User: The target is a bacterial CMP/dCMP-type deaminase domain-containing protein.

Target sequence: MMPTLNQFSVMLPSWIEKQVDFDATYSSDSQKLQLAIDLSGWNVDNESGGPFGAAVFDDGSGQLIAVGVNRAVPELCSTAHAEIMAVSLAQKRLQLYRLDLARDRRFILASSAQPCSMCFGALLWSGISRLIYGADRDQVMRIGGFEEGPLPENWQAECEKRRILVEEPFLQKEACEVLKRYNLKNGIVY

Starting nanobody, numbered sequentially along the chain: DVQLVESGGGLVQAGGSLRLSCAASGFTFSDAPMYWGRQAPGKGREWVSGIYPEGDVTAYASSVKGRFTISRDNAKNTLYLQMNNLKPEDTALYYCVKAAYIGGIWTNANNPDNYWGQGTQVTVSS

Structure prediction before any mutation:
């Protein structure tokens, strides 16, 4: 058993620095969501965590602010979901504990999959203004066997009450391909 | 009663090719993910490749990627493994493997509840 700690850290895989161009601009929702899906696939192929990816963009300019991938098993940290990583890193980069505190800017979260209960909760306090996602909850459960936890019956309406617009899912085939590949490669389900 | 019958093994020279087949019965073949596994002499079982029911998604162990191709013919209830550029280290008993359906979810290749055939021997001489 490790001694008592007063801090912890979770790290993105080293391949992100070489694979992701943080100076790139993502003008369309499809480009933004495709990056999140690509991140999920790269995480599977590099065996650096679960089949989930996310990214935060400036919604107006398309500037990439931060990315995330699942790190729960490699970092021994069950809260290290892709959405949590992406939002947390965006907040640190911008030096804001809520992204909606940025003057005249709005931020979009792209996630390869519908957020679980934990990530949904984090989203409500994140300051994100819009969510786009690929694989829905049923697809994540049925294909990957992942537990997603309880959600309100109309979780989209709960987001909208807090000025978070949730778009209809798209690129679902592409997102689900990553989940299927993870399952075939004997991926760990957490 | 799931039945998986492998065929197509044999003795082949290094650099050669073989095509394995697996005849499946006792279940709805088109619903299930399928795998190939192998066991070399004195070693544990190793998954080789997997394929989703529609044939649209495949995965390979790094040791065989680019040399082996998994495919399925759902009309014939048959799983295939095309093995090209064979190496002595590919020598093994090759198994057809069917995923199990447990708790509404198909199992991955390592689940002990999966169904394994009797295997077909592949021997690659140098």
């Amino acid at each position: 058993m490790m001694p008592t700690l007063n801090q912890f850290s979770v790290m993105l895989p080293s391949w992100i620095e070489k694979q992701v161009d943080f100076d790139a601009t993502y003008s369309s929702d499809s480009q933004k969501l495709q990056l999140a899906i690509d991140l999920s696939g790269w995480n599977v192929d590099n065996e650096s965590g679960g089949p989930f990816g996310a990214a935060v963009f400036d919604d107006g300019s398309g500037q990439l602010i931060a990315v995330g991938v699942n790190r729960a098993v490699p970092e021994l940290c069950s809260t290290a979901h892709a959405e949590i990583m992406a939002v947390s890193l965006a907040q640190k980069r911008l030096q804001l504990y809520r992204l909606d505190l940025a003057r005249d800017r709005r931020f979009i979260l792209a996630s390869s999959a519908q957020p679980c209960s934990m990530c949904f909760g984090a989203l409500l306090w994140s300051g994100i203004s819009r969510l786009i996602y690929g694989a829905d909850r049923d697809q994540v459960m049925r294909i990957g066997g992942f537990e997603e936890g309880p959600l309100p019956e109309n979780w989209q309406a709960e987001c909208e009450k807090r000025r978070i617009l949730v778009e209809e899912p798209f690129l679902q085939k592409e997102a689900c391909e990553v989940l299927k590949r993870y399952n075939l490669k004997n991926g760990i389900v957490y | 009663d799931v039945q998986l019958v492998e065929s197509g093994g044999g003795l082949v020279q290094a650099g050669g090719s073989l095509r394995l087949s697996c005849a499946a019965s006792g279940f709805t073949f088109s619903d299930a993910p399928m795998y190939w596994g192998r066991q070399a002499p004195g070693k544990g079982r190793e998954w080789v490749s997997g394929i989703y029911p529609e044939g649209d998604v495949t995965a390979y162990a790094s040791s065989v990627k680019g040399r082996f191709t998994i495919s399925r013919d759902n009309a014939k209830n048959t799983l295939y493994l095309q093995m090209n550029n064979l190496k002595p280290e590919d020598t093994a008993l090759y198994y057809c493997v069917k995923a199990a359906y447990i708790g509404g979810i198909w199992t991955n290749a390592n689940n002990p509840d999966n169904y394994w055939g009797q295997g077909t021997q592949v021997t690659v001489s140098s």

All structures and outcomes here are computed predictions, and none comes from an experiment.

The first step is W106N, in the binder's CDR3, where the tryptophan only grazes the target's N183. What happens?

Model: The substitution is expected to reduce affinity, and the starting design remains the parent. The variant cannot be placed reliably on the target. Such a light contact hardly explains that, so the tryptophan may help shape its own loop.

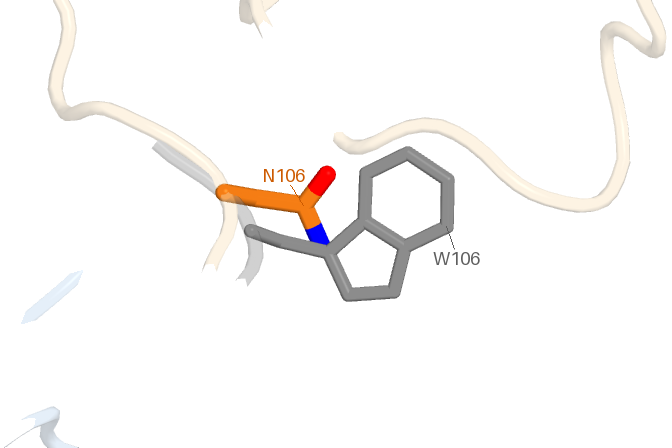
W106N, with no target residue near enough to draw; close-ups show the old side chain in gray, the new one in orange and target residues in blue. Dashes in these pictures mark polar contacts in a single prediction; the text follows the consensus of the predictions, so the two can differ.

User: Its neighbor I105 brushes the target's M141, R142 and G145. What about I105V?

Model: This is predicted to be harmless but no improvement, so the parent stays. Valine still brushes M141 and R142, while the binder's N108 trades packing on N183 for a hydrogen bond to N186. A shorter branched, nonpolar side chain apparently serves about as well.

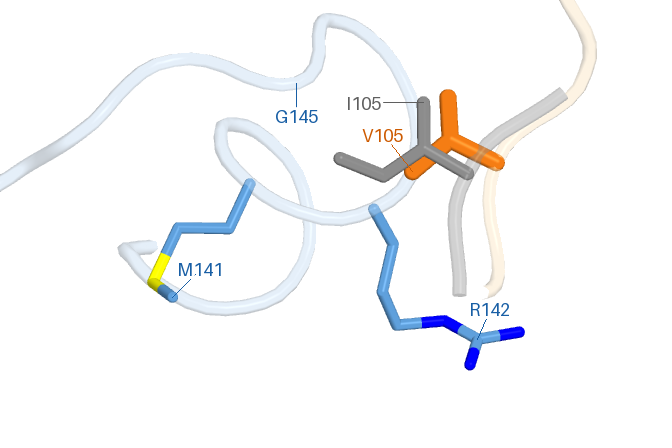
I105V with target residues M141, R142 and G145.

User: In CDR2, A59 rests against the target's L184 and K185. How does A59R fare?

Model: The calculation strongly disfavors it, and it is dropped. No dependable binding arrangement emerges. Arginine is probably too long for alanine's space, and it brings positive charge toward the target's K185 and R181.

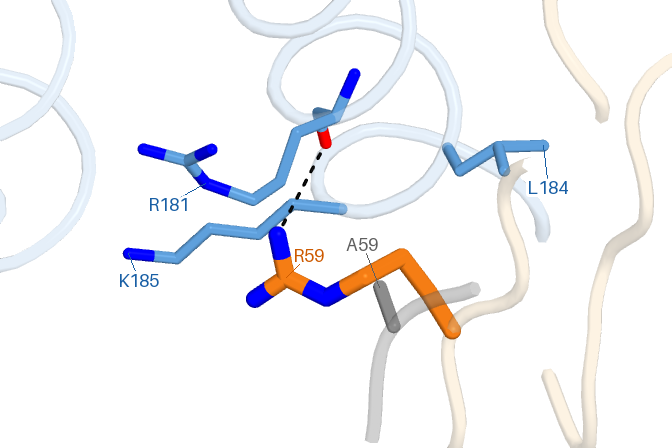
A59R with target residues R181, L184 and K185.

User: Y52, also in CDR2, lies against the target's K180 and L184. What does Y52L do?

Model: It is expected to reduce affinity sharply and is not kept. The modelled complex becomes uncertain. Leucine is hydrophobic too, but likely cannot replace a broad ring spanning L184 and the hydrocarbon part of K180.

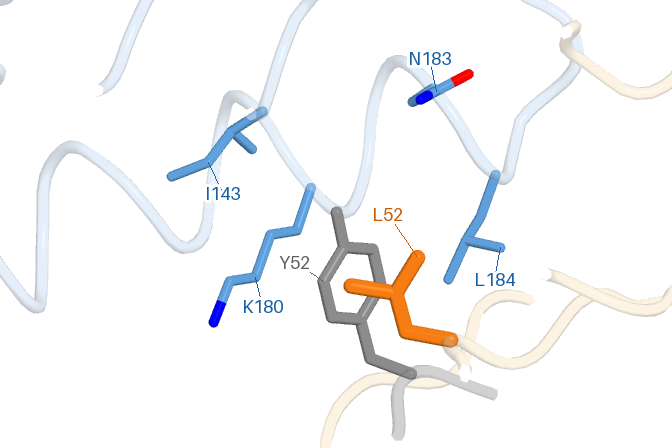
Y52L with target residues I143, K180, N183 and L184.

User: Back in CDR3, N108 packs against the target's N183. And N108G?

Model: This is predicted to be helpful, and the variant becomes the parent. Glycine only skims N183 and N186, but other binder residues gain contacts: Y52 hydrogen-bonds to N183, as does the backbone of W106, and V57 reaches E177. Removing the side chain may let the loops settle more closely against the target's helix.

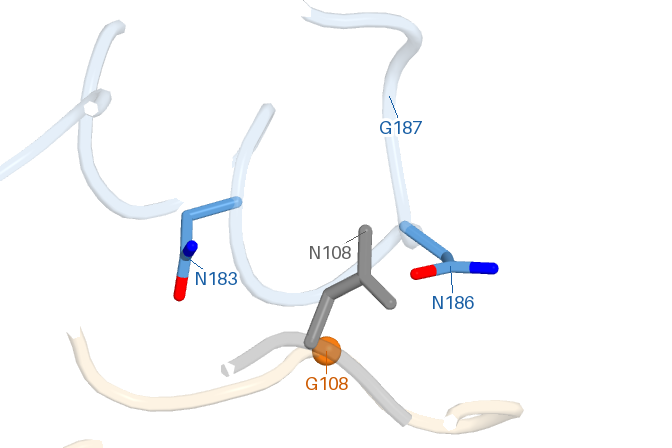
N108G with target residues N183, N186 and G187.

User: With the backbone of W106 now bonded to the target's N183, what comes of W106Q?

Model: It is predicted to be very harmful, so tryptophan stays. No trustworthy placement is found. Glutamine has the same backbone atoms, which suggests, together with W106N, that the large ring supports the loop conformation presenting them.

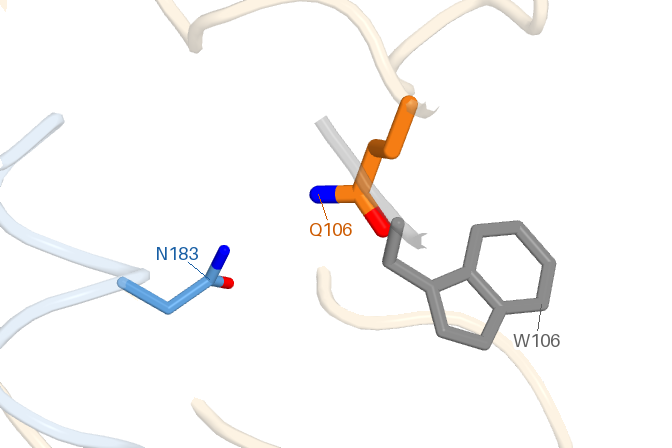
W106Q laid onto the parent's pose, with target residue N183.

User: I51 in CDR2 makes only marginal contact with the target's L184. Does I51F change anything?

Model: Predicted affinity is about unchanged, and the parent is retained. Phenylalanine is just as peripheral to L184. The binder's E54 gains a salt bridge to R142, plus packing and a backbone hydrogen bond with K180, but its Y52 loses the bond to N183 and its D56 loses a salt bridge to K180. These shifts may cancel out.

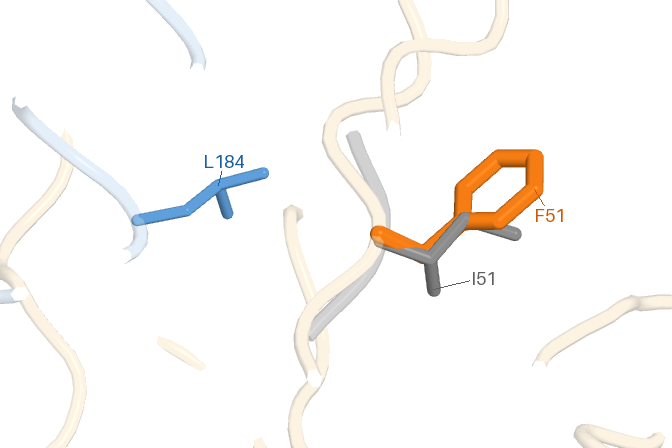
I51F with target residue L184.

User: Next is G108Y, replacing the glycine that skims the target's N183 and N186.

Model: The calculation disfavors it, and glycine is kept. Tyrosine packs against N186 and the binder's I105 shifts from G145 to G144, but the W106 backbone loses its bond to N183. That bond is also absent with asparagine at 108, so a side chain here seems to obstruct the close fit.

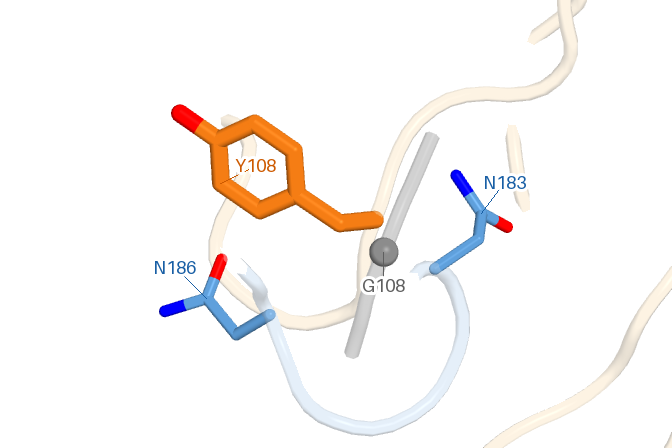
G108Y with target residues N183 and N186.

User: Y52 currently contacts the target's K180 and L184 and hydrogen-bonds to N183. What about Y52F?

Model: Affinity is expected to fall, so the parent stands. The ring still covers K180 and L184, but without the hydroxyl the bond to N183 is gone, and the binder's I105 again slides from G145 to G144. Phenylalanine probably keeps the basic aromatic fit while offering nothing to replace tyrosine's reach toward N183.

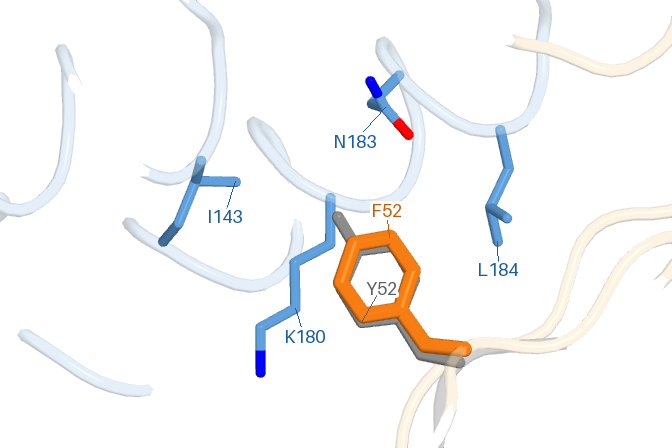
Y52F with target residues I143, K180, N183 and L184.

User: G50 in CDR2 is just within reach of the target's L184. How is G50E judged?

Model: It is strongly disfavored by the calculation and is discarded. The variant has no convincing docked position. Glutamate likely crowds L184 and buries a charge beside a hydrophobic side chain.

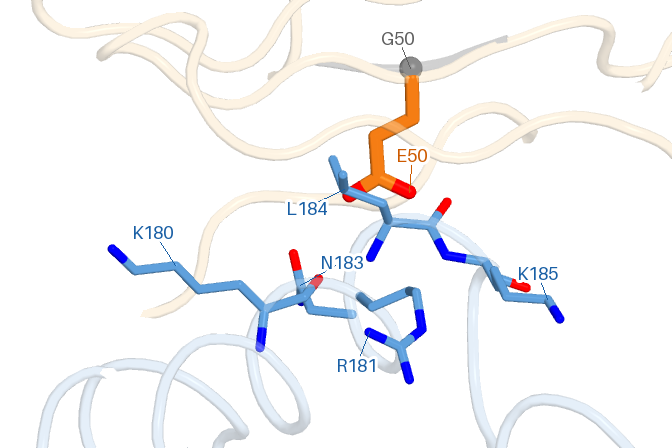
G50E laid onto the parent's pose, with target residues K180, R181, N183, L184 and K185.

User: In this parent, I105 sits against the target's R142 and G145. What follows from I105Q?

Model: The prediction is that it is harmful, and isoleucine stays. Glutamine hydrogen-bonds to the backbone of M141, but the original packing goes, along with the W106 backbone bond to N183. A branched, nonpolar residue may seat this loop better than a flexible polar one.

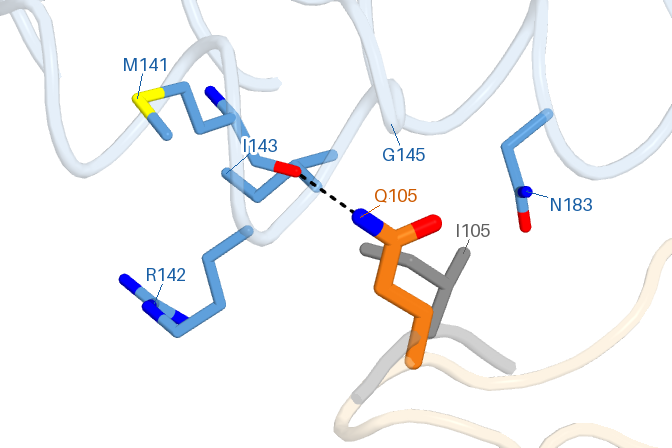
I105Q with target residues M141, R142, I143, G145 and N183.

User: What does Y52L do in the N108G parent, where tyrosine bonds to the target's N183 as well as touching K180 and L184?

Model: A large drop in affinity is again expected, and it is not adopted. Once more the binder's position is unresolved. Seeing this in both backgrounds strengthens the inference that the site needs a broad aromatic surface.

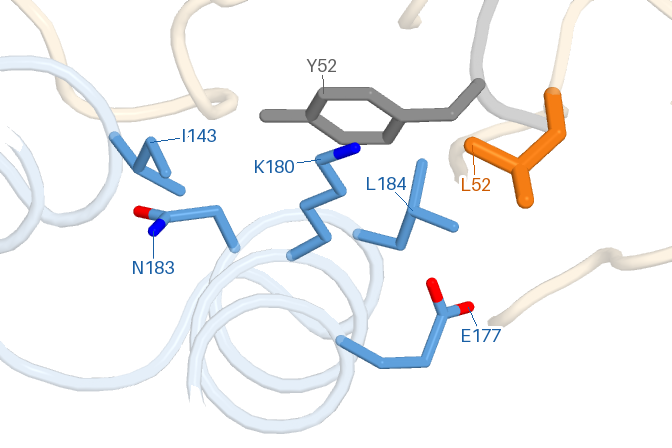
Y52L with target residues I143, E177, K180, N183 and L184.

User: A109 in CDR3 lightly touches the target's L184 and N186. What about A109N?

Model: It is expected to enhance affinity, and it joins N108G in the new parent. The asparagine hydrogen-bonds to the backbone of L184 and K185, and its own backbone bonds to N186, although the binder's Y52 loses its bond to N183. The target's helix ends here, and the amide probably satisfies exposed carbonyl groups that alanine's methyl cannot.

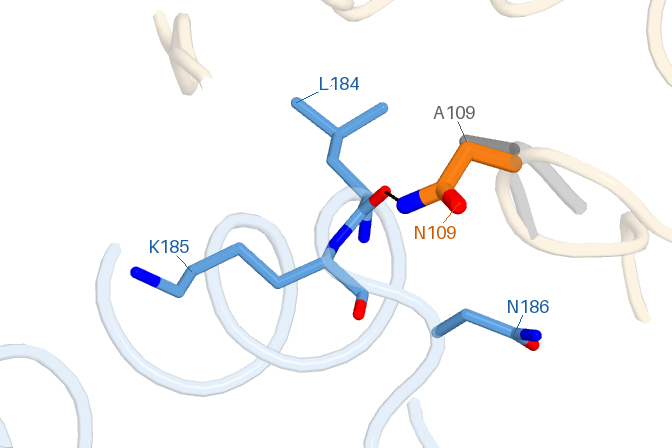
A109N with target residues L184, K185 and N186.

User: V57 in CDR2 nestles against the target's E177, K180 and R181. How does V57I compare?

Model: The calculation disfavors it, so valine remains. Isoleucine meets the same residues, and the contacts do not explain the loss. The space may simply suit valine's size.

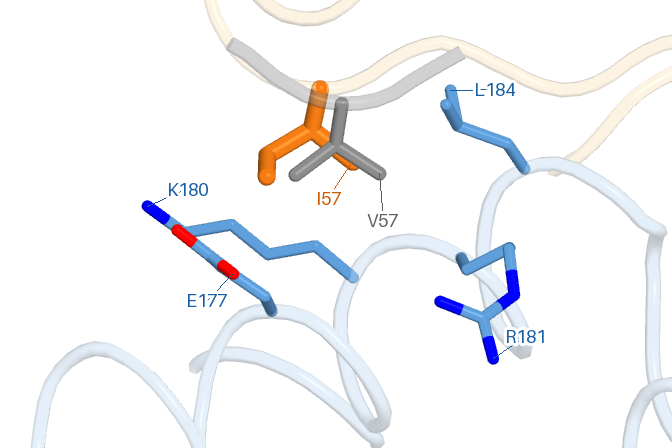
V57I with target residues E177, K180, R181 and L184.

User: I105 now leans on the target's G145. What is the result of I105N?

Model: This one is predicted to be very harmful and is left out. Asparagine only grazes R142, the W106 backbone bond to N183 disappears, and the binder's V57 leaves E177. An unfavorable approach of the binder's D56 to E177 also goes, evidently without compensating. With valine tolerated and both amides disfavored, position 105 appears to need nonpolar character.

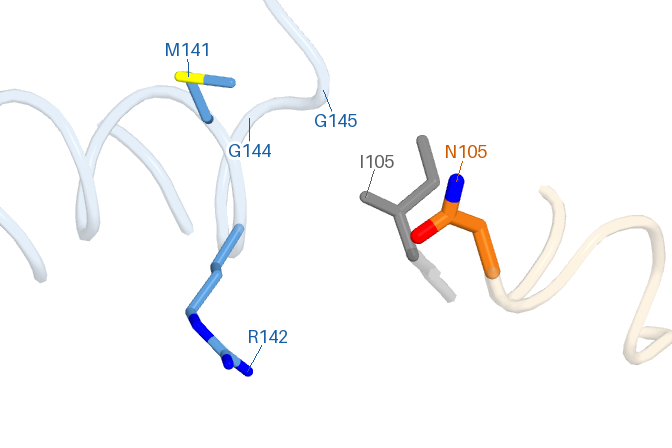
I105N with target residues M141, R142, G144 and G145.

User: A59 still contacts the target's L184 and K185. And A59D?

Model: It is expected to reduce affinity, leaving the parent unchanged. Aspartate forms a salt bridge with R181 and keeps touching K185, but loses the packing on L184 and comes near the target's like-charged D45. Since either charge is disfavored here, a small neutral side chain seems the better match.

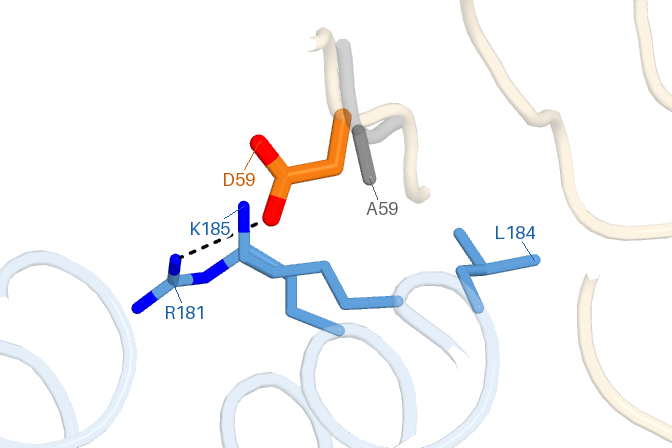
A59D with target residues R181, L184 and K185.

User: In the present parent, Y52 lies against the target's K180 and L184. What does Y52W do?

Model: It is favored by the calculation and is carried forward. Tryptophan keeps both contacts and extends to I143 and N183, though the binder's N109 loses its bond to the K185 backbone. The larger ring plausibly bridges the two target helices, fitting the trend from leucine through phenylalanine to tyrosine.

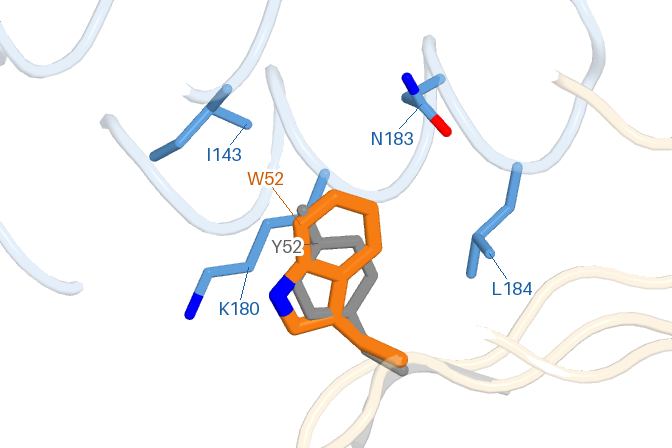
Y52W with target residues I143, K180, N183 and L184.

User: Which design is best overall, and what does this target want from a binder?

Model: The best combines N108G, A109N and Y52W. It is expected to bind far better than the starting nanobody, with moderate confidence in the modelled interface.

Final sequence: DVQLVESGGGLVQAGGSLRLSCAASGFTFSDAPMYWGRQAPGKGREWVSGIWPEGDVTAYASSVKGRFTISRDNAKNTLYLQMNNLKPEDTALYYCVKAAYIGGIWTGNNNPDNYWGQGTQVTVSS

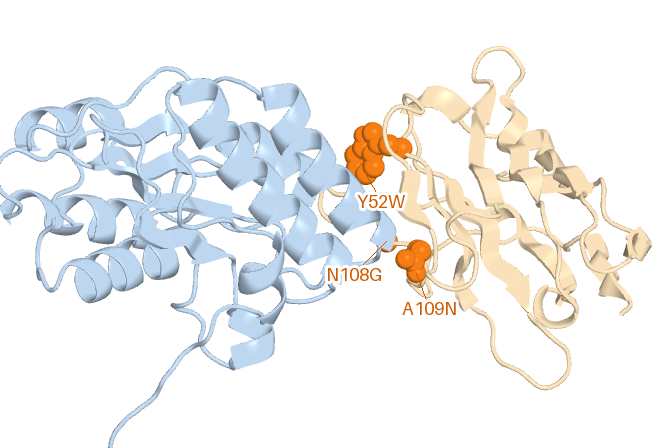
The whole final complex, with the target in pale blue, the binder in pale orange and side chains that differ from the start as orange spheres.

The predictions favor a binder that covers the target's helix from E177 to K185, centered on L184, and reaches across to I143, G144 and G145. On the binder, position 52 does best with a large aromatic ring, tryptophan above all. Y35 and A59 also pack against L184, W47 meets K185, and D56 pairs with K180, though Y35, W47 and D56 were never varied. Small residues are preferred along this face: glycine at 50, valine at 57 and alanine at 59.

In CDR3, the predictions favor isoleucine or valine at 105, tryptophan at 106, glycine at 108 so that the loop can approach N183, and asparagine at 109 to bond with the backbone at the helix end. They argue against charge at 50 or 59, extra bulk at 57 or 108, amides at 105 or 106, and a smaller side chain at 52, even when the substitution brings a new hydrogen bond or salt bridge.